# Antibody Fv designs against a helix-turn-helix protein from Akkermansia glycaniphila

Target, the Akkermansia glycaniphila helix-turn-helix protein (possibly a single domain of it): MEQKRIGLNIIGENLRRIRKSKKWTQTALIAHCQIMGWQLSRESLAKVETGLRRVNDAEVCLFAKVLRCPIDALMEGADEFLLAVARHGPDVS

Starting Fv, with heavy (HC) and light (LC) chains each numbered sequentially: VH: QVQLQQSGPELEKPGASVKISCKASGYTFTSHGINWVKQSHGKSLEWIGLIQPINDNPSYNQKFRGKATLTVDKSSSTAYMDLLSLTSEDSAVYFCARLSIDDFSFDYWGSGTPVTVSS VL: DIELTQSPAIMSASPGEKVTMTCSASSSINYIHWYQQKSGTSPKRWIYDNSKLASGVPGRFSGSGSGNSYSLTISSVEAEDDATYYCQQLHDTTFTFGSGTKVEIK

Predicted structure:
Amino acid sequence: MEQKRIGLNIIGENLRRIRKSKKWTQTALIAHCQIMGWQLSRESLAKVETGLRRVNDAEVCLFAKVLRCPIDALMEGADEFLLAVARHGPDVS
Amino acid sequence: QVQLQQSGPELEKPGASVKISCKASGYTFTSHGINWVKQSHGKSLEWIGLIQPINDNPSYNQKFRGKATLTVDKSSSTAYMDLLSLTSEDSAVYFCARLSIDDFSFDYWGSGTPVTVSS
Amino acid sequence: DIELTQSPAIMSASPGEKVTMTCSASSSINYIHWYQQKSGTSPKRWIYDNSKLASGVPGRFSGSGSGNSYSLTISSVEAEDDATYYCQQLHDTTFTFGSGTKVEIK
Repeated sequence: MEQKRIGLNIIGENLRRIRKSKKWTQTALIAHCQIMGWQLSRESLAKVETGLRRVNDAEVCLFAKVLRCPIDALMEGADEFLLAVARHGPDVS
Repeated sequence: QVQLQQSGPELEKPGASVKISCKASGYTFTSHGINWVKQSHGKSLEWIGLIQPINDNPSYNQKFRGKATLTVDKSSSTAYMDLLSLTSEDSAVYFCARLSIDDFSFDYWGSGTPVTVSS
Repeated sequence: DIELTQSPAIMSASPGEKVTMTCSASSSINYIHWYQQKSGTSPKRWIYDNSKLASGVPGRFSGSGSGNSYSLTISSVEAEDDATYYCQQLHDTTFTFGSGTKVEIK
């Protein structure tokens, strides 16, 4: 049994869903990443999909390109998680 | 305007090597991979491999491993292909083509470099 | 490896005729691209992502298909369409081309 936990990215579940809808294995997705020049390991992809790895803005764009989907498709249903996933720094005010 | 300017025709003897070039202009060279394609006389197109200028990483069609070597020179925005141990079966026109990162099609092609290996 | 089989290998057409050529994949694929090559020239991207026309491609060209079977159609051929058309796909890290369909305009 696992508690519902806050992941380190907001795209992982949608990324996995879209990849599976294309009938791609994780290996197939990383092959396409490597073809475009992005050296992403299968282990790193697995962590992204399960929310165990942060994803920066460039990586979101690259995933959208590899999957041939709009960026919005990767963000679907993420609004309730934004504050939980975002890094928070101390205010100096 | 994207352009891929290839080096001129080559005439070689069996057993020699040749290095052909593909100079890119009109875009950021490190943003797209460069493919190489073989077209033998009267035959279809064969993909040889892809070189990524961002990290110098080549990928090869298994058929061409040991035959072709792909490199880039980022300072001159030029991709190179070395063909080794030439035989008459290597006589062909060789094209470079830019990889589209949006759809993985080959969106721009060089004019081609004829290589003739005399018997 | 996925093989792409193009049919027919050669076809003739008169100006104004509708022509259709096919590209069959040995296994199901998601995306196919088409290139036009005129004699003595390099290929040009013609149709990409199954049905999208490359810049400058006339509207009489269309692409369709899915899975194992894809088609390129010219609704009303013109003399300038005399060329060989190649399909292409990417599976894993390997690009493959079809053998081509040569269209000859009478």

Every structure and outcome here is a computed view of the interface, and none is a laboratory measurement.

1. With HC Phe104Tyr and LC Tyr31Pro, predicted engagement with the target fades relative to the starting Fv, the initial reference. HC Tyr104 keeps the packing against target His32, Ile35 and Met36. LC Pro31, however, loses the hydrogen bond to target Lys22 and most contact with Arg68, which makes it the likelier cause.

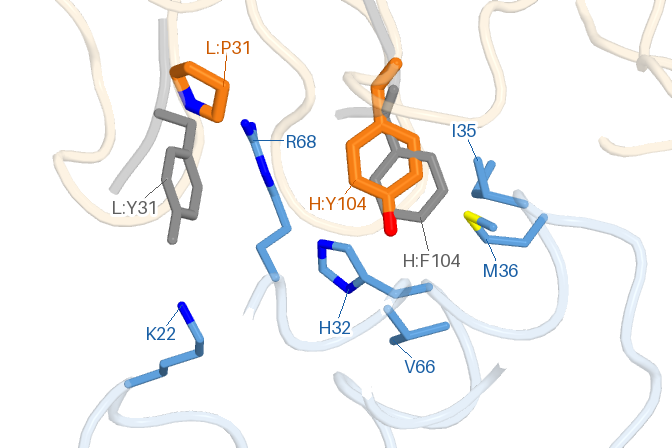
HC Phe104Tyr and LC Tyr31Pro near target Lys22, His32, Ile35 and Arg68, with old side chains gray, new ones orange and target residues blue. Only one of the repeated predictions is pictured each time, with dashes for its possible hydrogen bonds; only those that persist from model to model count as bonds in the text.

2. When it comes to HC Asp102Asn with LC Thr93Asn, predicted binding stays about where it was. HC Asn102 trades a salt bridge with target Lys65 for a hydrogen bond, and its backbone bonds to Arg68. LC Asn93 keeps target Ile35 but loses Ala31. These changes may roughly cancel, and neither substitution is kept.

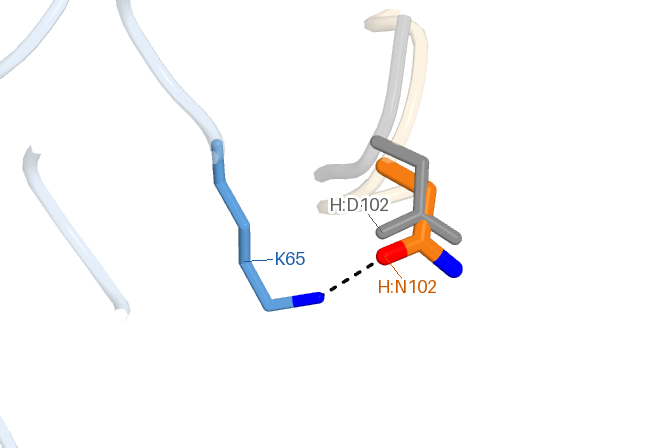
HC Asp102Asn beside target Lys65.

3. With HC Leu99Glu and LC Asp92Glu, the modelled complex seems more loosely bound. HC Leu99 rests against target Ile35, whereas glutamate only grazes it, and LC position 92 makes little contact either way. Replacing a hydrophobic contact with a charge probably accounts for the loss.

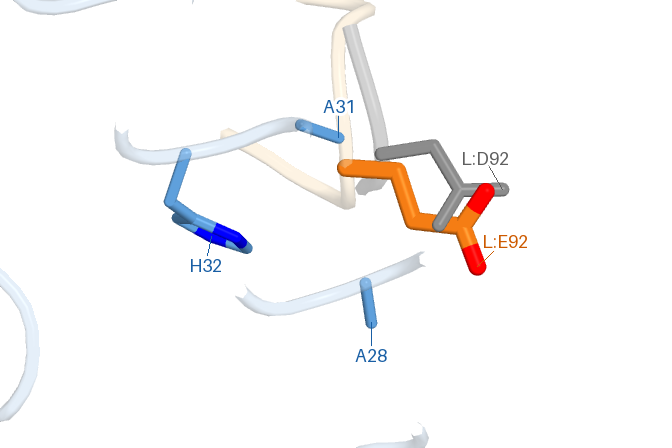
LC Asp92Glu near target Ala28, Ala31 and His32.

4. LC Asp49His with LC Leu90Val is predicted to strengthen binding, and this design becomes the reference. LC His49 replaces the salt bridge to target Arg68 with a hydrogen bond and packing. LC Val90 settles against target Ile35, which leucine hardly reached. Nearby, HC Phe104 gains target Val66, and LC Tyr31 leaves Arg68 and bonds to target His32. Closer packing may explain the gain, but neither substitution can be credited alone.

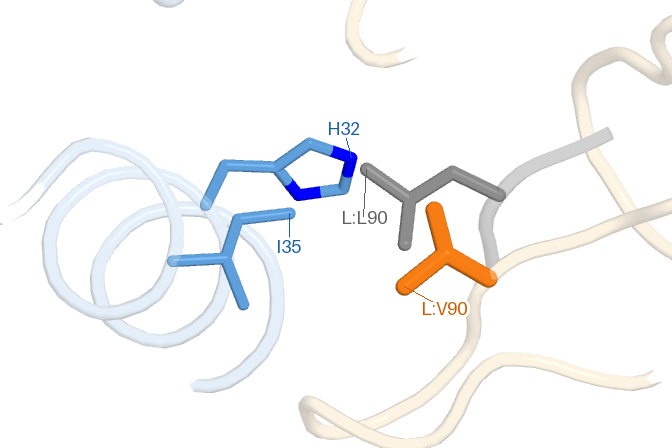
LC Leu90Val beside target His32 and Ile35.

5. Next to the reference, the design with HC Asp102Asn and LC Tyr31Arg is expected to bind far worse. It removes the charge paired with target Lys65 and the tyrosine bonded to target His32. No reliable complex emerges, so new contacts cannot be read. HC Asn102 is tolerated in design 2, which casts suspicion on the arginine.

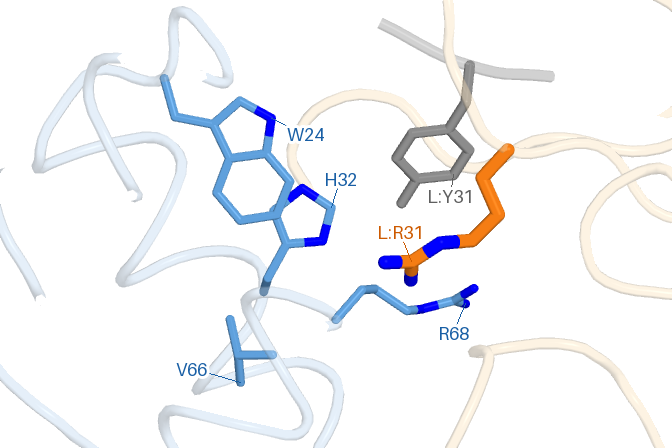
LC Tyr31Arg with target Trp24, His32, Val66 and Arg68.

6. For LC Tyr31Arg with LC Thr93Asn, predicted engagement fades sharply. In the reference, the tyrosine bonds to target His32 and the threonine lies against Ala31 and Ile35, but this design cannot be placed with confidence. LC Arg31 is the element shared with design 5, and its positive charge may be unwelcome near target Lys22 and Arg68.

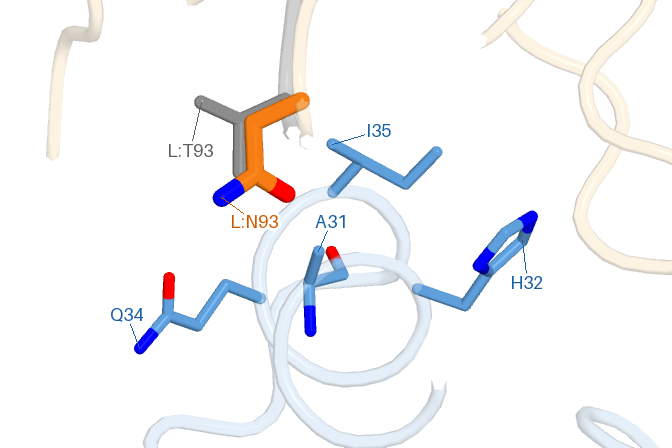
LC Thr93Asn, laid onto the earlier design's pose, near target Ala31, His32, Gln34 and Ile35.

7. As for LC Asn30Leu with LC Phe95Leu, computed binding gets worse. LC Leu30 gains packing against target Lys23 and Trp24, but LC Leu95 loses the ring's contact with Ile35. The Fv shifts, adding HC contacts around target Gln34 and Gly37 while breaking the salt bridge from HC Asp102 to Lys65. The gains apparently do not cover the losses.

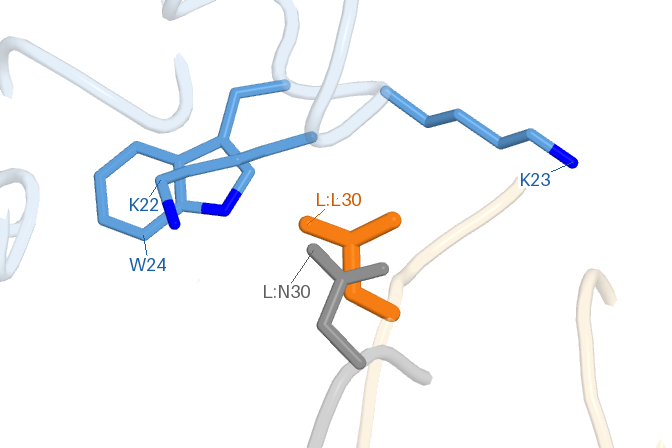
LC Asn30Leu beside target Lys22, Lys23 and Trp24.

8. With HC Asp103Tyr and LC Phe95Ile, the modelled complex seems much more loosely bound. HC Tyr103 lies against target Arg68, which the aspartate only brushed, but LC Ile95 loses target Ile35. The same surrounding contacts change as in design 7, suggesting that the LC Phe95 ring helps set the orientation of the Fv.

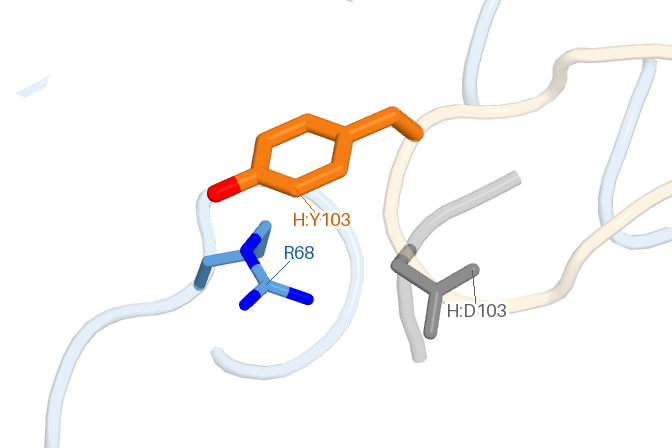
HC Asp103Tyr beside target Arg68.

9. HC Asp102Glu with LC Val90His is predicted to weaken binding greatly. The glutamate preserves the interactions with target Lys65 and Arg68. LC His90 exchanges packing against target Ile35 for a hydrogen bond from its backbone to His32, and HC Phe104 loses target Val66. Histidine may fit poorly here, though the contacts do not fully explain so large a drop.

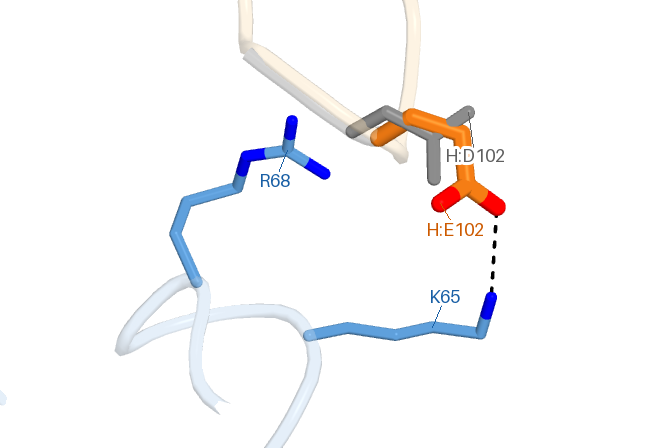
HC Asp102Glu beside target Lys65 and Arg68.

10. Compared with the reference, the design with HC Asp102Arg and HC Phe104Ile is expected to bind far worse. Its placement is too uncertain to show contacts. Arginine reverses the charge facing target Lys65, and isoleucine removes a ring spanning target His32, Ile35, Met36 and Val66. Either could be responsible.

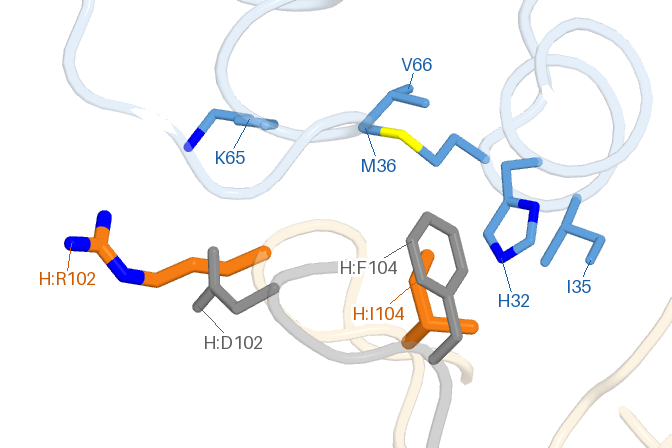
HC Phe104Ile and HC Asp102Arg with target His32, Ile35, Met36, Lys65 and Val66.

11. With LC Tyr31Leu and LC His49Asp, predicted engagement falls steeply. LC Asp49 restores the salt bridge to target Arg68, but LC Leu31 cannot make the tyrosine's hydrogen bond to His32. LC Val90 also loses target Ile35, and HC Phe104 loses Val66. The earlier substitutions at LC position 31 make the missing tyrosine the likelier cause.

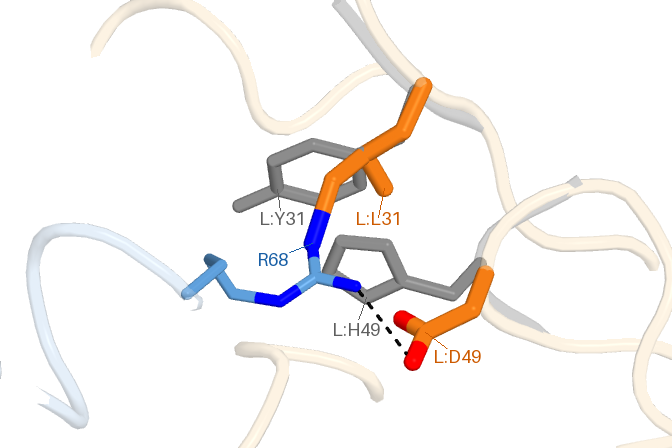
LC His49Asp and LC Tyr31Leu near target Arg68, with the old binder laid onto the new pose.

12. When it comes to LC His49Asp with LC Val90Asp, predicted binding gets better, and this design replaces design 4 as the reference. The Fv shifts, and both aspartates form salt bridges with target Arg68, whose guanidinium group can serve two carboxylates. LC Asp90 gives up target Ile35 but bonds through its backbone to His32. HC Gln52 gains contacts with target Met36, while HC Ile101 loses Met36 and Lys65. Since LC Asp49 is the original residue, the net gain over the starting Fv belongs to LC Leu90Asp.

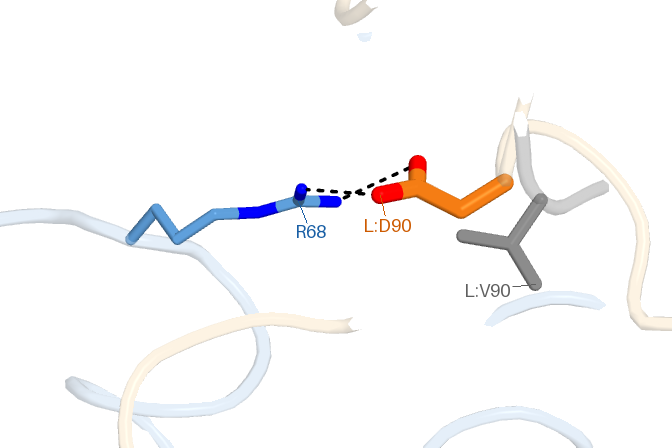
LC Val90Asp near target Arg68, with the old binder laid onto the new pose.

13. With HC Asp102Met and LC His91Asn, the modelled complex seems more loosely bound. Methionine cannot keep the salt bridge to target Lys65, and LC position 91 loses the hydrogen bonds from its backbone to target Trp24 and His32. Both losses plausibly contribute.

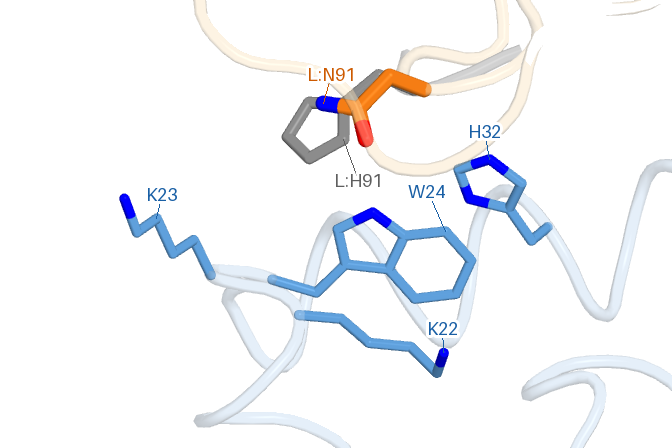
LC His91Asn near target Lys22, Lys23, Trp24 and His32.

14. HC Ser59Tyr with LC His91Tyr is predicted to strengthen binding, and both enter the reference. Where serine scarcely reached the target, HC Tyr59 lies against Gln34 and Ile35 and hydrogen bonds to Gln39 and the Gln34 backbone. LC Tyr91 keeps its own backbone bonds, rests against target Trp24 and adds bonds to the backbone of Lys22 and Lys23. Each tyrosine offers a ring for packing and a far-reaching hydroxyl, so either or both may drive the gain.

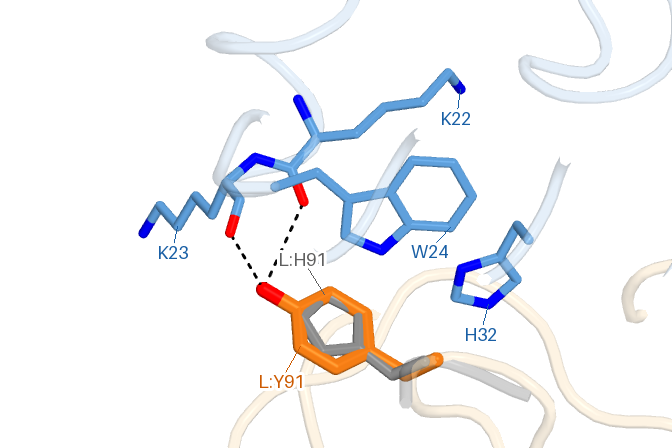
LC His91Tyr near target Lys22, Lys23, Trp24 and His32.

15. Against this reference, the design with HC Phe104Tyr and LC Tyr31Pro is expected to bind far worse. HC Tyr104 gains contact with target Arg68 and a bond to the Val66 backbone, but no longer packs against Ile35 or Val66. LC Pro31 keeps target Arg68 and loses the bond to Lys22. The contacts added since design 1 apparently cannot offset this pair.

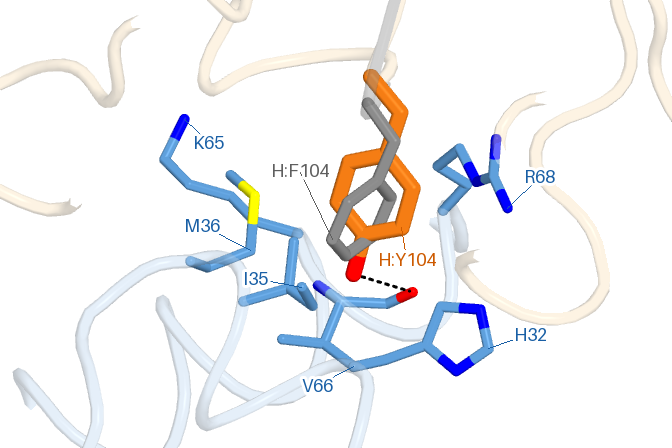
HC Phe104Tyr among target His32, Ile35, Met36, Val66 and Arg68.

16. For HC Ile54Arg with LC Tyr31Pro, predicted engagement fades markedly. HC Arg54 loses the isoleucine's contact with target Gly37 and finds no lasting partner. LC Pro31 only skims target Lys22 and Arg68, and HC contacts with Ile35, Met36 and Val66 also drop away. This fits the other proline designs, leaving the arginine's share unknown.

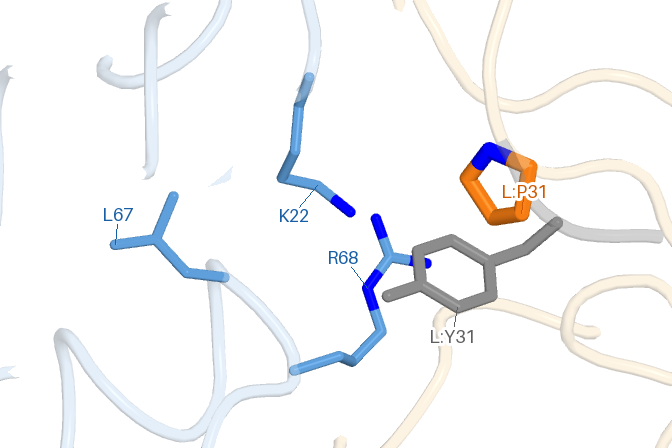
LC Tyr31Pro near target Lys22, Leu67 and Arg68.

Design 14 is the best overall, with a confidently modelled interface and far better predicted binding than the starting Fv. It carries HC Ser59Tyr, LC Leu90Asp and LC His91Tyr.

Final Fv: VH: QVQLQQSGPELEKPGASVKISCKASGYTFTSHGINWVKQSHGKSLEWIGLIQPINDNPYYNQKFRGKATLTVDKSSSTAYMDLLSLTSEDSAVYFCARLSIDDFSFDYWGSGTPVTVSS VL: DIELTQSPAIMSASPGEKVTMTCSASSSINYIHWYQQKSGTSPKRWIYDNSKLASGVPGRFSGSGSGNSYSLTISSVEAEDDATYYCQQDYDTTFTFGSGTKVEIK

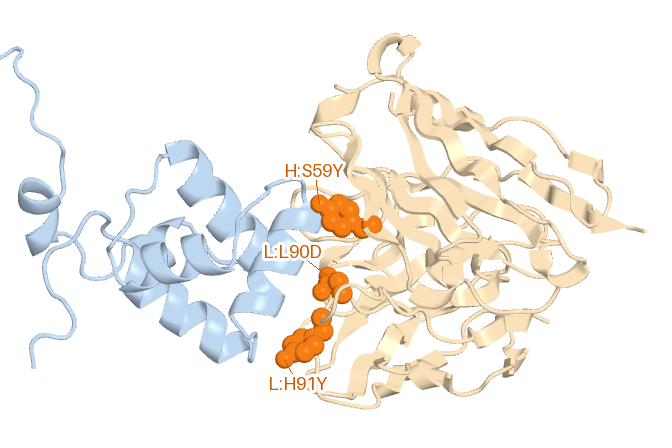
The final complex, with the target pale blue, the binder pale orange and side chains that differ from the start as orange spheres.

The predictions favor a hydrophobic center around target Ile35, supplied by HC Leu99, HC Phe104 and LC Phe95. Beside it they favor acidic partners for the target's basic residues: LC Asp49 and LC Asp90 for Arg68, and HC Asp102 for Lys65, although asparagine appears tolerable at HC position 102. Tyrosines complete the interface, with LC Tyr31 at target Lys22 and Arg68, LC Tyr91 along Lys22 to Trp24, and HC Tyr59 at Gln34 and Gln39.

The most consistent warning is against replacing LC Tyr31, since every design that does so has weaker predicted binding. The predictions also disfavor aliphatic replacements for the two phenylalanines, a charge at HC position 99 and added arginines near the target's basic residues. These cautions all come from paired substitutions, so each remains an inference.